A binder for the peptidoglycan-binding protein of Evtepia faces two kinds of surface: helices that mix hydrophobic and charged side chains, and a largely polar C-terminal tail. It must cover nonpolar groups without depriving polar ones of hydrogen-bond partners.

Target sequence: MSTSLPPAFSLGPVSTLQEMLRTIAFVNRSLPFLRPTGRFDEETLEAVMMFQKINGFPVTGIVDRRTWDAIMNAFLQAYSHLAPPRTVTIFSQGAELIHPGQSSPLLRPLQDMFRALAEILEGIASTPSTGVLDEDTTANLRWLQGHSGLPQTGVLDQNTWEMLVRLFETFVSQKPVQKIDNNQKTHL

Starting minibinder, 64 residues: MEILFKEEDYAFVREGDSIILYIKDPEDGERYKFEFPADDELKAYLFFIFIVRSFFKYGIRIKN

The predicted pose of the binder on its target:
């Protein structure tokens, strides 16, 4: 693999760098707001140098491995901060996890979200709103975890909840995904 | 129209007042679009990242 980045950033290293720096700039006003042009231009150099300065690195403008890794970590933090909604932190440090077979008031809305997702996505069981982490709901959590890069424990934790909410927002709450007929241009 | 990002099975484009993600499912060739208002460019980029990873890294598929 020519990149250490998620597959979504297969545009090439410079475009990926610019997109990460652009995202960081939304939470750190010291950085310029870049376009991901794919060219390492003067604005990109300035953004790299400013990032290095802010983070206490040598201000070289060279994207060495240390600088790249730091930019990616800052991007992931900015992405988490800016991502659409996690409306409640449901699990504190030392958290009460919800294990298969247990009951919780959180499970009813969770089961409702999975039921809605089951109408749109393959691989999800339509779950009644039982309030119990029953066999089908546990299987759905493992599906979600596997399709989100999380450990497939079937245990409801904060990370699993957050990924469910993002999936629900993306595919259910957002403007509905539209199937494109064969007559339309798709740029593909 | 402006192509912001393009690969074999997906394209992220600006079309008028919208930013649109076009996706082709590699298994059955079905094509989909997700449309975002152009006035919230950061939100569109965040959804773009999430959707493409969901489809192509993690194998999520839309029902036919």
């Amino acid at each position: 693999m020519s990149t250490s980045l998620p597959p979504a950033f297969s545009l090439g290293p410079v475009s990926t760098l610019q997109e990460m720096l652009r995202t960081i700039a939304f939470v750190n006003r010291s950085l310029p707001f870049l376009r991901p042009t794919g060219r390492f231009d003067e604005e990109t150099l300035e953004a790299v140098m400013m990032f290095q300065k802010i983070n206490g690195f040598p201000v070289t403008g060279i994207v060495d491995r240390r600088t790249w890794d730091a930019i990616m970590n800052a991007f992931l933090q900015a992405y988490s901060h800016l991502a659409p909604p996690r409306t409640v932190t449901i699990f504190s440090q030392g958290a009460e996890l919800i294990h298969p077979g247990q009951s919780s008031p959180l499970l009813r809305p969770l089961q409702d979200m999975f039921r809605a997702l089951a109408e749109i996505l393959e691989g999800i069981a339509s779950t009644p709103s039982t309030g119990v982490l029953d066999e089908d709901t546990t299987a759905n959590l493992r599906w979600l975890q596997g399709h989100s890069g999380l450990p497939q424990t079937g245990v409801l934790d904060q990370n699993t909840w957050e990924m469910l909410v993002r999936l629900f927002e993306t595919f259910v709450s957002q403007k509905p995904v539209q199937k494109i007929d064969n007559n339309q241009k798709t740029h593909l | 129209m402006e192509i912001l990002f393009k690969e074999e099975d997906y394209a992220f484009v600006r079309e008028g007042d919208s930013i649109i993600l076009y996706i082709k499912d590699p298994e059955d060739g079905e094509r989909y679009k997700f449309e975002f208002p152009a006035d919230d460019e950061l939100k569109a980029y965040l959804f773009f990242i999430f959707i493409v990873r969901s489809f192509f890294k993690y194998g999520i598929r839309i029902k036919n």

All structures and outcomes here are computed predictions, which real binding may not follow. Each variant is made from the current lead, initially the starting design. Replaced residues belong to the binder, and their contact partners to the target.

## p.Arg31Lys/p.Tyr58Phe

In strand 4, Arg31 pairs backbones with target Ile180 and hydrogen-bonds to Asn182. Helical Tyr58 lies against His147, Ser148 and Gly149. The pair is worth a look, because it leaves predicted binding about unchanged. Lys31 retains the backbone pairing and Phe58 most of the packing, suggesting that neither the guanidinium nor the hydroxyl is essential.

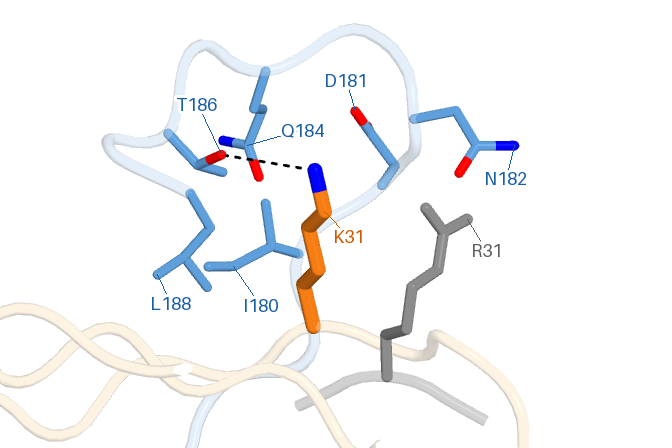
p.Arg31Lys near target Ile180, Asn182 and Thr186, with the old side chain gray, the new one orange and target residues blue. These views use one predicted model apiece and draw its polar contacts as dashes; the text goes by what most predictions agree on, which may be fewer bonds.

## p.Glu30Met

Glu30, in strand 4, forms a salt bridge with target Lys179. Computationally, this variant binds comparably to the current lead. Methionine still rests against Lys179, so the charge pair seems dispensable.

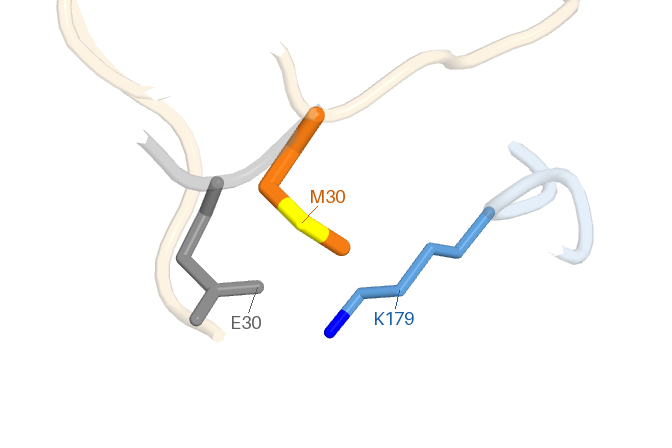
p.Glu30Met beside target Lys179.

## p.Arg61Leu

In the binder's terminal loop, Arg61 holds target Glu122 through a backbone hydrogen bond and a salt bridge. According to the prediction, the variant binds far worse than the current lead. No reliable pose emerges, but losing the positive charge plausibly unmoors the loop.

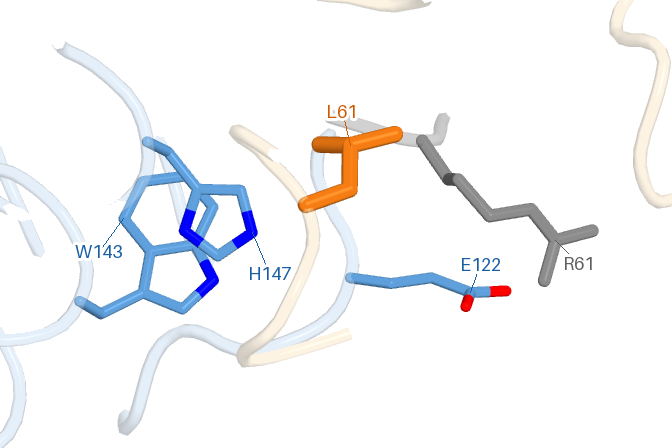
p.Arg61Leu, laid onto the earlier pose, near target Glu122, Trp143 and His147.

## p.Tyr58His/p.Lys63Met

Tyr58 covers target His147 through Gly149, while loop residue Lys63 hydrogen-bonds to the backbones of Ala118 and Ile120. Next to the current lead, this variant is predicted to bind far worse. Its placement is uncertain, and either the smaller, more polar ring or the missing amine could be responsible.

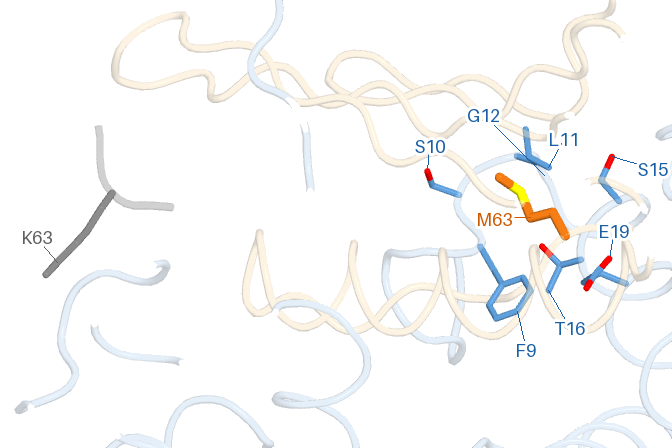
p.Lys63Met, laid onto the earlier pose, with target Phe9, Leu11 and Glu19.

## p.Phe5Ile

Phe5, in strand 1, has no consistent target partner. Basically, the replacement leaves modelled binding where it was. Isoleucine finds no steady partner either, which probably explains the tolerance.

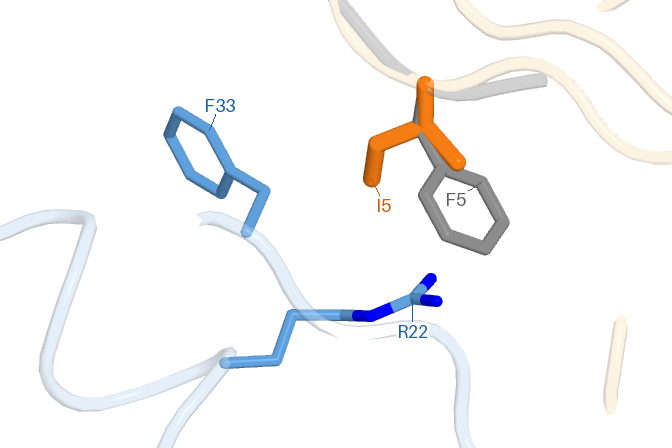
p.Phe5Ile near target Arg22 and Phe33, with the old binder laid onto the new pose.

## p.Phe50Leu/p.Tyr58Leu

Helical Phe50 sits against target Met163, Arg166, Leu167 and Thr170, and Tyr58 against His147. For this variant, predicted association is strongly disfavored relative to the current lead. No dependable arrangement results. Leucine may cover these surfaces less well than a ring, though the two replacements cannot be separated.

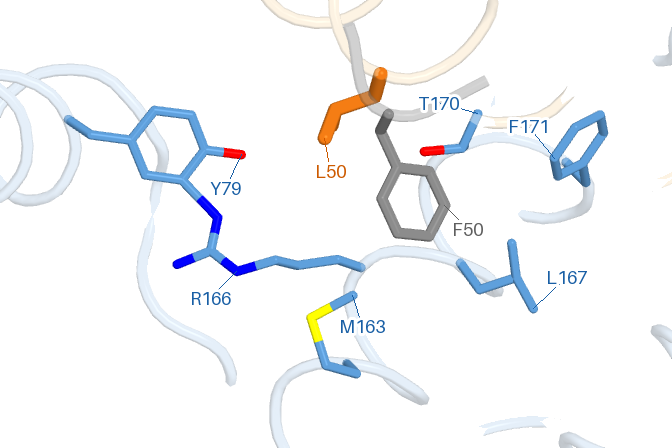
p.Phe50Leu among target Met163, Arg166, Leu167 and Thr170.

## p.Arg31Glu

Arg31 contacts Ile180, Asn182 and Thr186 in the target's tail. This charge reversal merits attention because it hardly moves predicted binding. The pose shifts, and Glu31 bonds to the Thr186 backbone while staying paired with Ile180. The main chain apparently matters more than the charge.

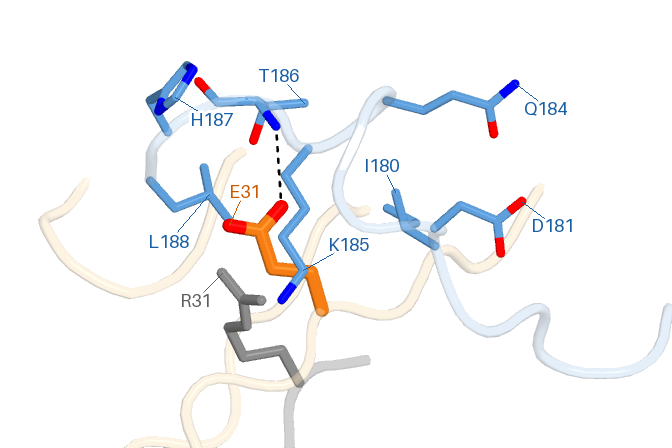
p.Arg31Glu beside target Ile180, Lys185, Thr186 and Leu188.

## p.Phe5Leu/p.Ala11Tyr

Phe5 lacks a steady partner, and Ala11, in strand 2, grazes target His187 and Leu188. Computationally, the variant binds much like the current lead. Leu5 reaches Arg35 and Pro36, and Tyr11 engages Thr186 through Leu188. Other binder contacts with His187 disappear, perhaps cancelling the gain.

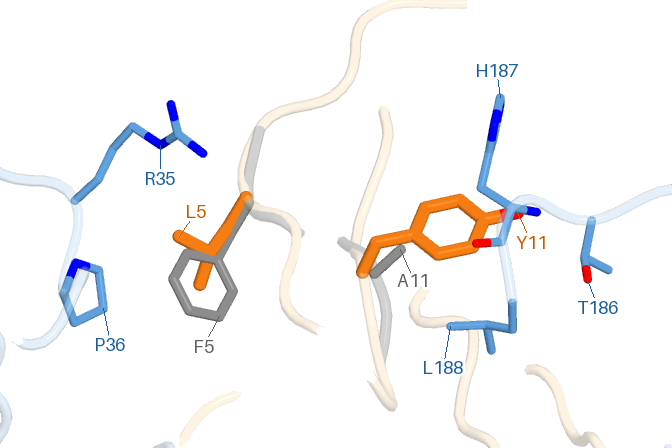
p.Phe5Leu/p.Ala11Tyr near target Arg35, Pro36 and His187, with the old binder laid onto the new pose.

## p.Asp9Asn/p.Leu46Asp

Loop residue Asp9 brushes target Leu188, and helical Leu46 rests on Leu82. According to the prediction, this variant binds better than the current lead, and both replacements are carried forward. Asp46 keeps the Leu82 contact and adds salt bridges to Arg86 and Arg166, while Asn9 remains peripheral. Charge pairing is the likely reason, although neither replacement is tested alone.

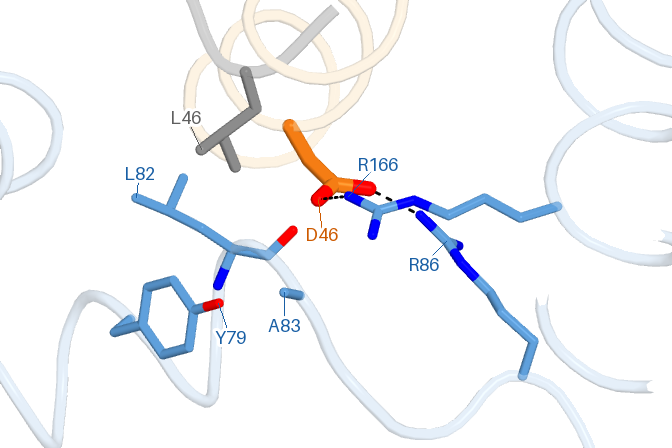
p.Leu46Asp with target Leu82, Arg86 and Arg166.

## p.Lys6Glu/p.Phe12Trp

Lys6, in strand 1, bonds to the backbone of target His187, whereas Phe12, in strand 2, has no regular partner. Next to the current lead, the variant is expected to bind about equally well. Glu6 loses the bond and Trp12 only skims Arg22 and Phe26, suggesting that both positions are secondary.

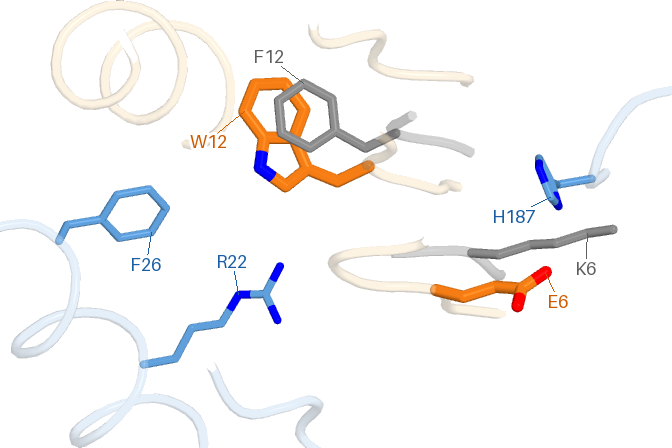
p.Lys6Glu/p.Phe12Trp with target Arg22, Phe26 and His187.

## p.Glu35Asp/p.Leu42Val

Glu35, in strand 4, bonds to target Gln174 and Lys175. Helical Leu42 meets Phe26, Val27 and Leu82. In essence, the pair pushes predicted binding neither up nor down. In a shifted pose, Asp35 keeps the Lys175 salt bridge, while Val42 makes only glancing contacts. New packing by binder Phe5 may compensate.

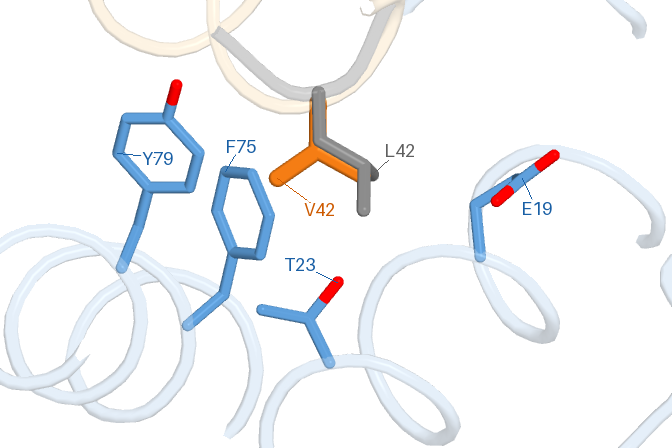
p.Leu42Val near target Thr23 and Tyr79, with the old binder laid onto the new pose.

## p.Lys57Trp

Helical Lys57 scarcely reaches target Pro7. For this variant, modelled association is strongly disfavored relative to the current lead. Trp57 meets Pro36, while binder Glu35 loses Lys175 and binder Ile62 loses Phe171. The bulky indole may disturb the fit elsewhere.

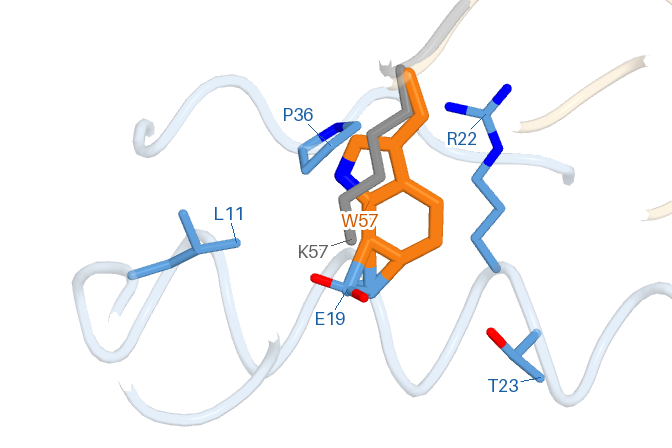
p.Lys57Trp near target Arg22 and Pro36, with the old binder laid onto the new pose.

## p.Phe12Tyr/p.Phe47Asn

Phe12 has no steady partner, while helical Phe47 lies against target Glu169, Thr170 and Gln174. The pair is worth a look, because it improves predicted binding, making this variant the current lead. Tyr12 remains unengaged and Asn47 only grazes Arg166, so new contacts do not explain the gain. Removing a hydrophobic ring from polar surroundings may help, but that effect is not isolated.

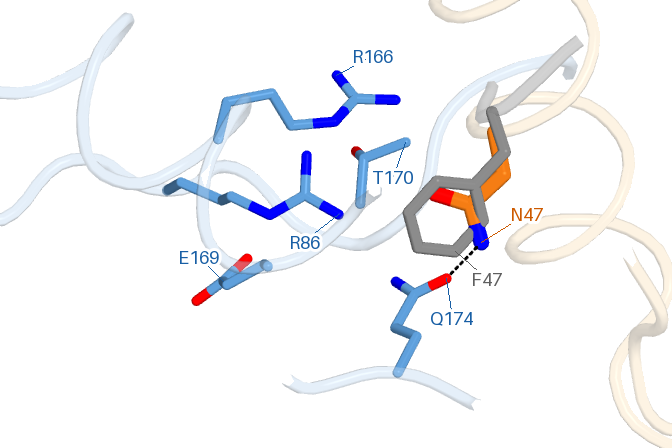
p.Phe47Asn near target Arg166, Glu169, Thr170 and Gln174.

## p.Phe34Ile/p.Tyr58Asn

Phe34, in strand 4, touches target Phe171 and Val177, and Tyr58 spans His147 through Gly149. Computationally, the variant binds less well than the current lead. The pose shifts, Ile34 loses Phe171, and Asn58 engages only His147. Its hydrogen bonds there apparently cannot repay the combined loss of aromatic packing.

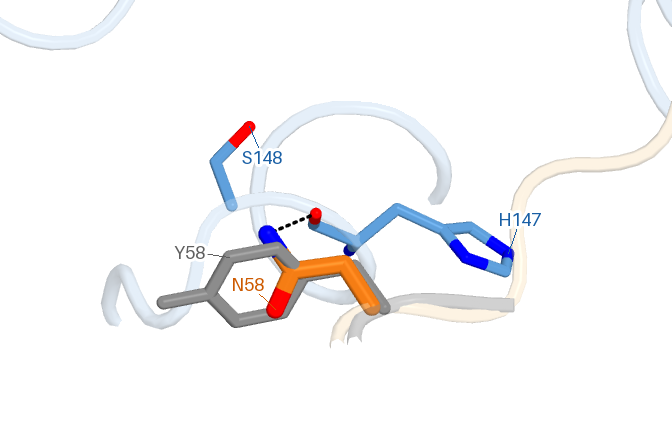
p.Tyr58Asn beside target His147 and Ser148, with the old binder laid onto the new pose.

## p.Ser54Leu

Helical Ser54 makes no consistent target contact. According to the prediction, the variant binds better than the current lead, and it takes over that role. The pose adjusts as Leu54 settles against Leu167 and Phe171, and binder Ile60 also reaches Phe171. Burying this hydrophobic patch probably outweighs the packing that binder Phe50 gives up.

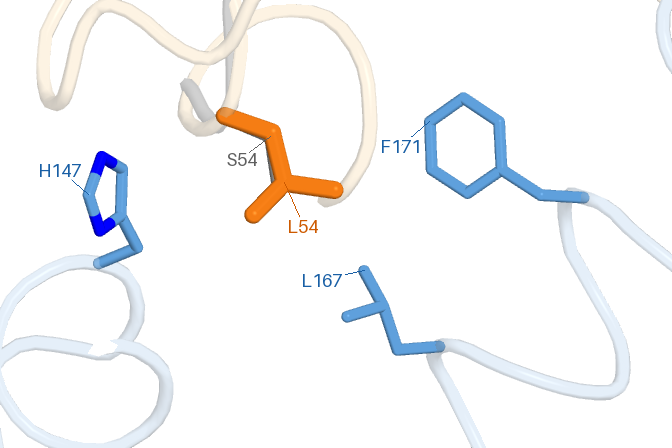
p.Ser54Leu near target Leu167 and Phe171, with the old binder laid onto the new pose.

## p.Ile23Phe/p.Glu41Ile

Ile23, in strand 3, brushes target Leu188, and helical Glu41 has no steady partner. Next to the current lead, this variant is predicted to bind far worse. Phe23 stays marginal and Ile41 gains Phe26, but binder Phe34, Tyr58 and Ile60 lose interactions. An indirect disturbance is plausible, though the contacts leave its source unclear.

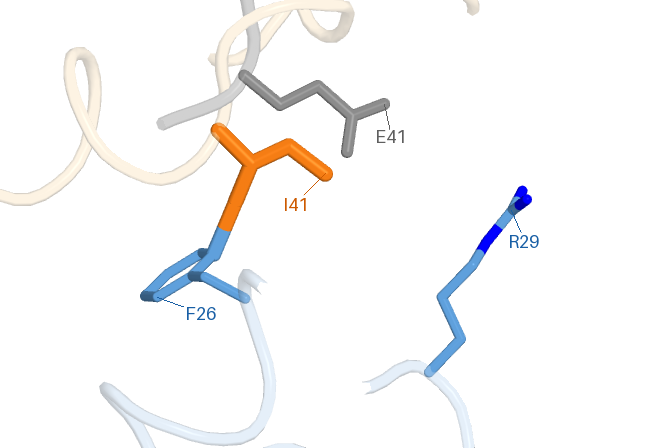
p.Glu41Ile near target Phe26 and Arg29.

## p.Glu35Phe

In the current lead, Glu35 only skims target Lys175. Basically, the replacement leaves computed binding level, and it is not retained. Phe35 leans on Gln178, a polar partner that probably offers a ring little reward.

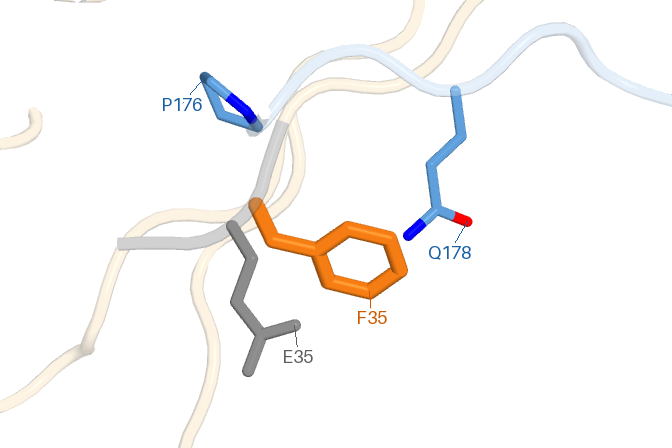
p.Glu35Phe beside target Pro176 and Gln178.

## What the target favors

The best design carries p.Asp9Asn/p.Phe12Tyr/p.Leu46Asp/p.Phe47Asn/p.Ser54Leu and is predicted to bind far better than the start, with a confidently modelled interface.

Its sequence: MEILFKEENYAYVREGDSIILYIKDPEDGERYKFEFPADDELKAYDNFIFIVRLFFKYGIRIKN

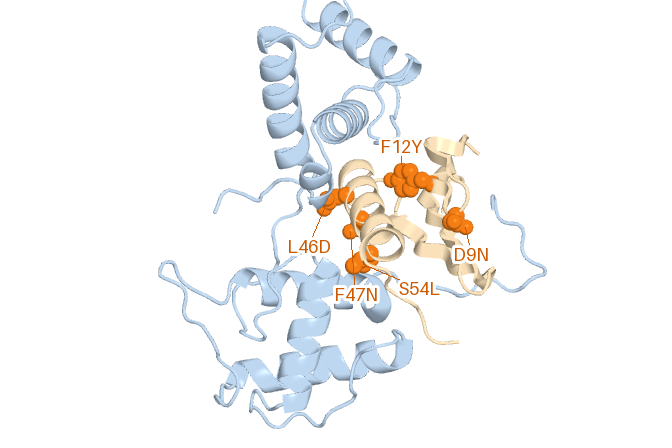
The final complex, with the target pale blue, the binder pale orange and side chains that differ from the start as orange spheres.

The predictions favor a hydrophobic binder face over target Met163, Leu167 and Phe171, with leucine at position 54 alongside Phe34, Phe50, Phe55 and Ile60. Paired replacements suggest an acid at binder position 46 facing target Arg166, a small polar residue at 47, and tyrosine or phenylalanine at 58 against target His147. In the terminal loop, the predictions favor Arg61 opposite target Glu122 and, less certainly, Lys63.

Along the target's tail, strand 4 pairs with the backbones of Gln178 and Ile180, and binder positions 30, 31 and 35 accept varied side chains. The predictions argue against leucine at 61, tryptophan at 57, the p.Ile23Phe/p.Glu41Ile combination, and removing the ring at 58 together with that at 34 or 50.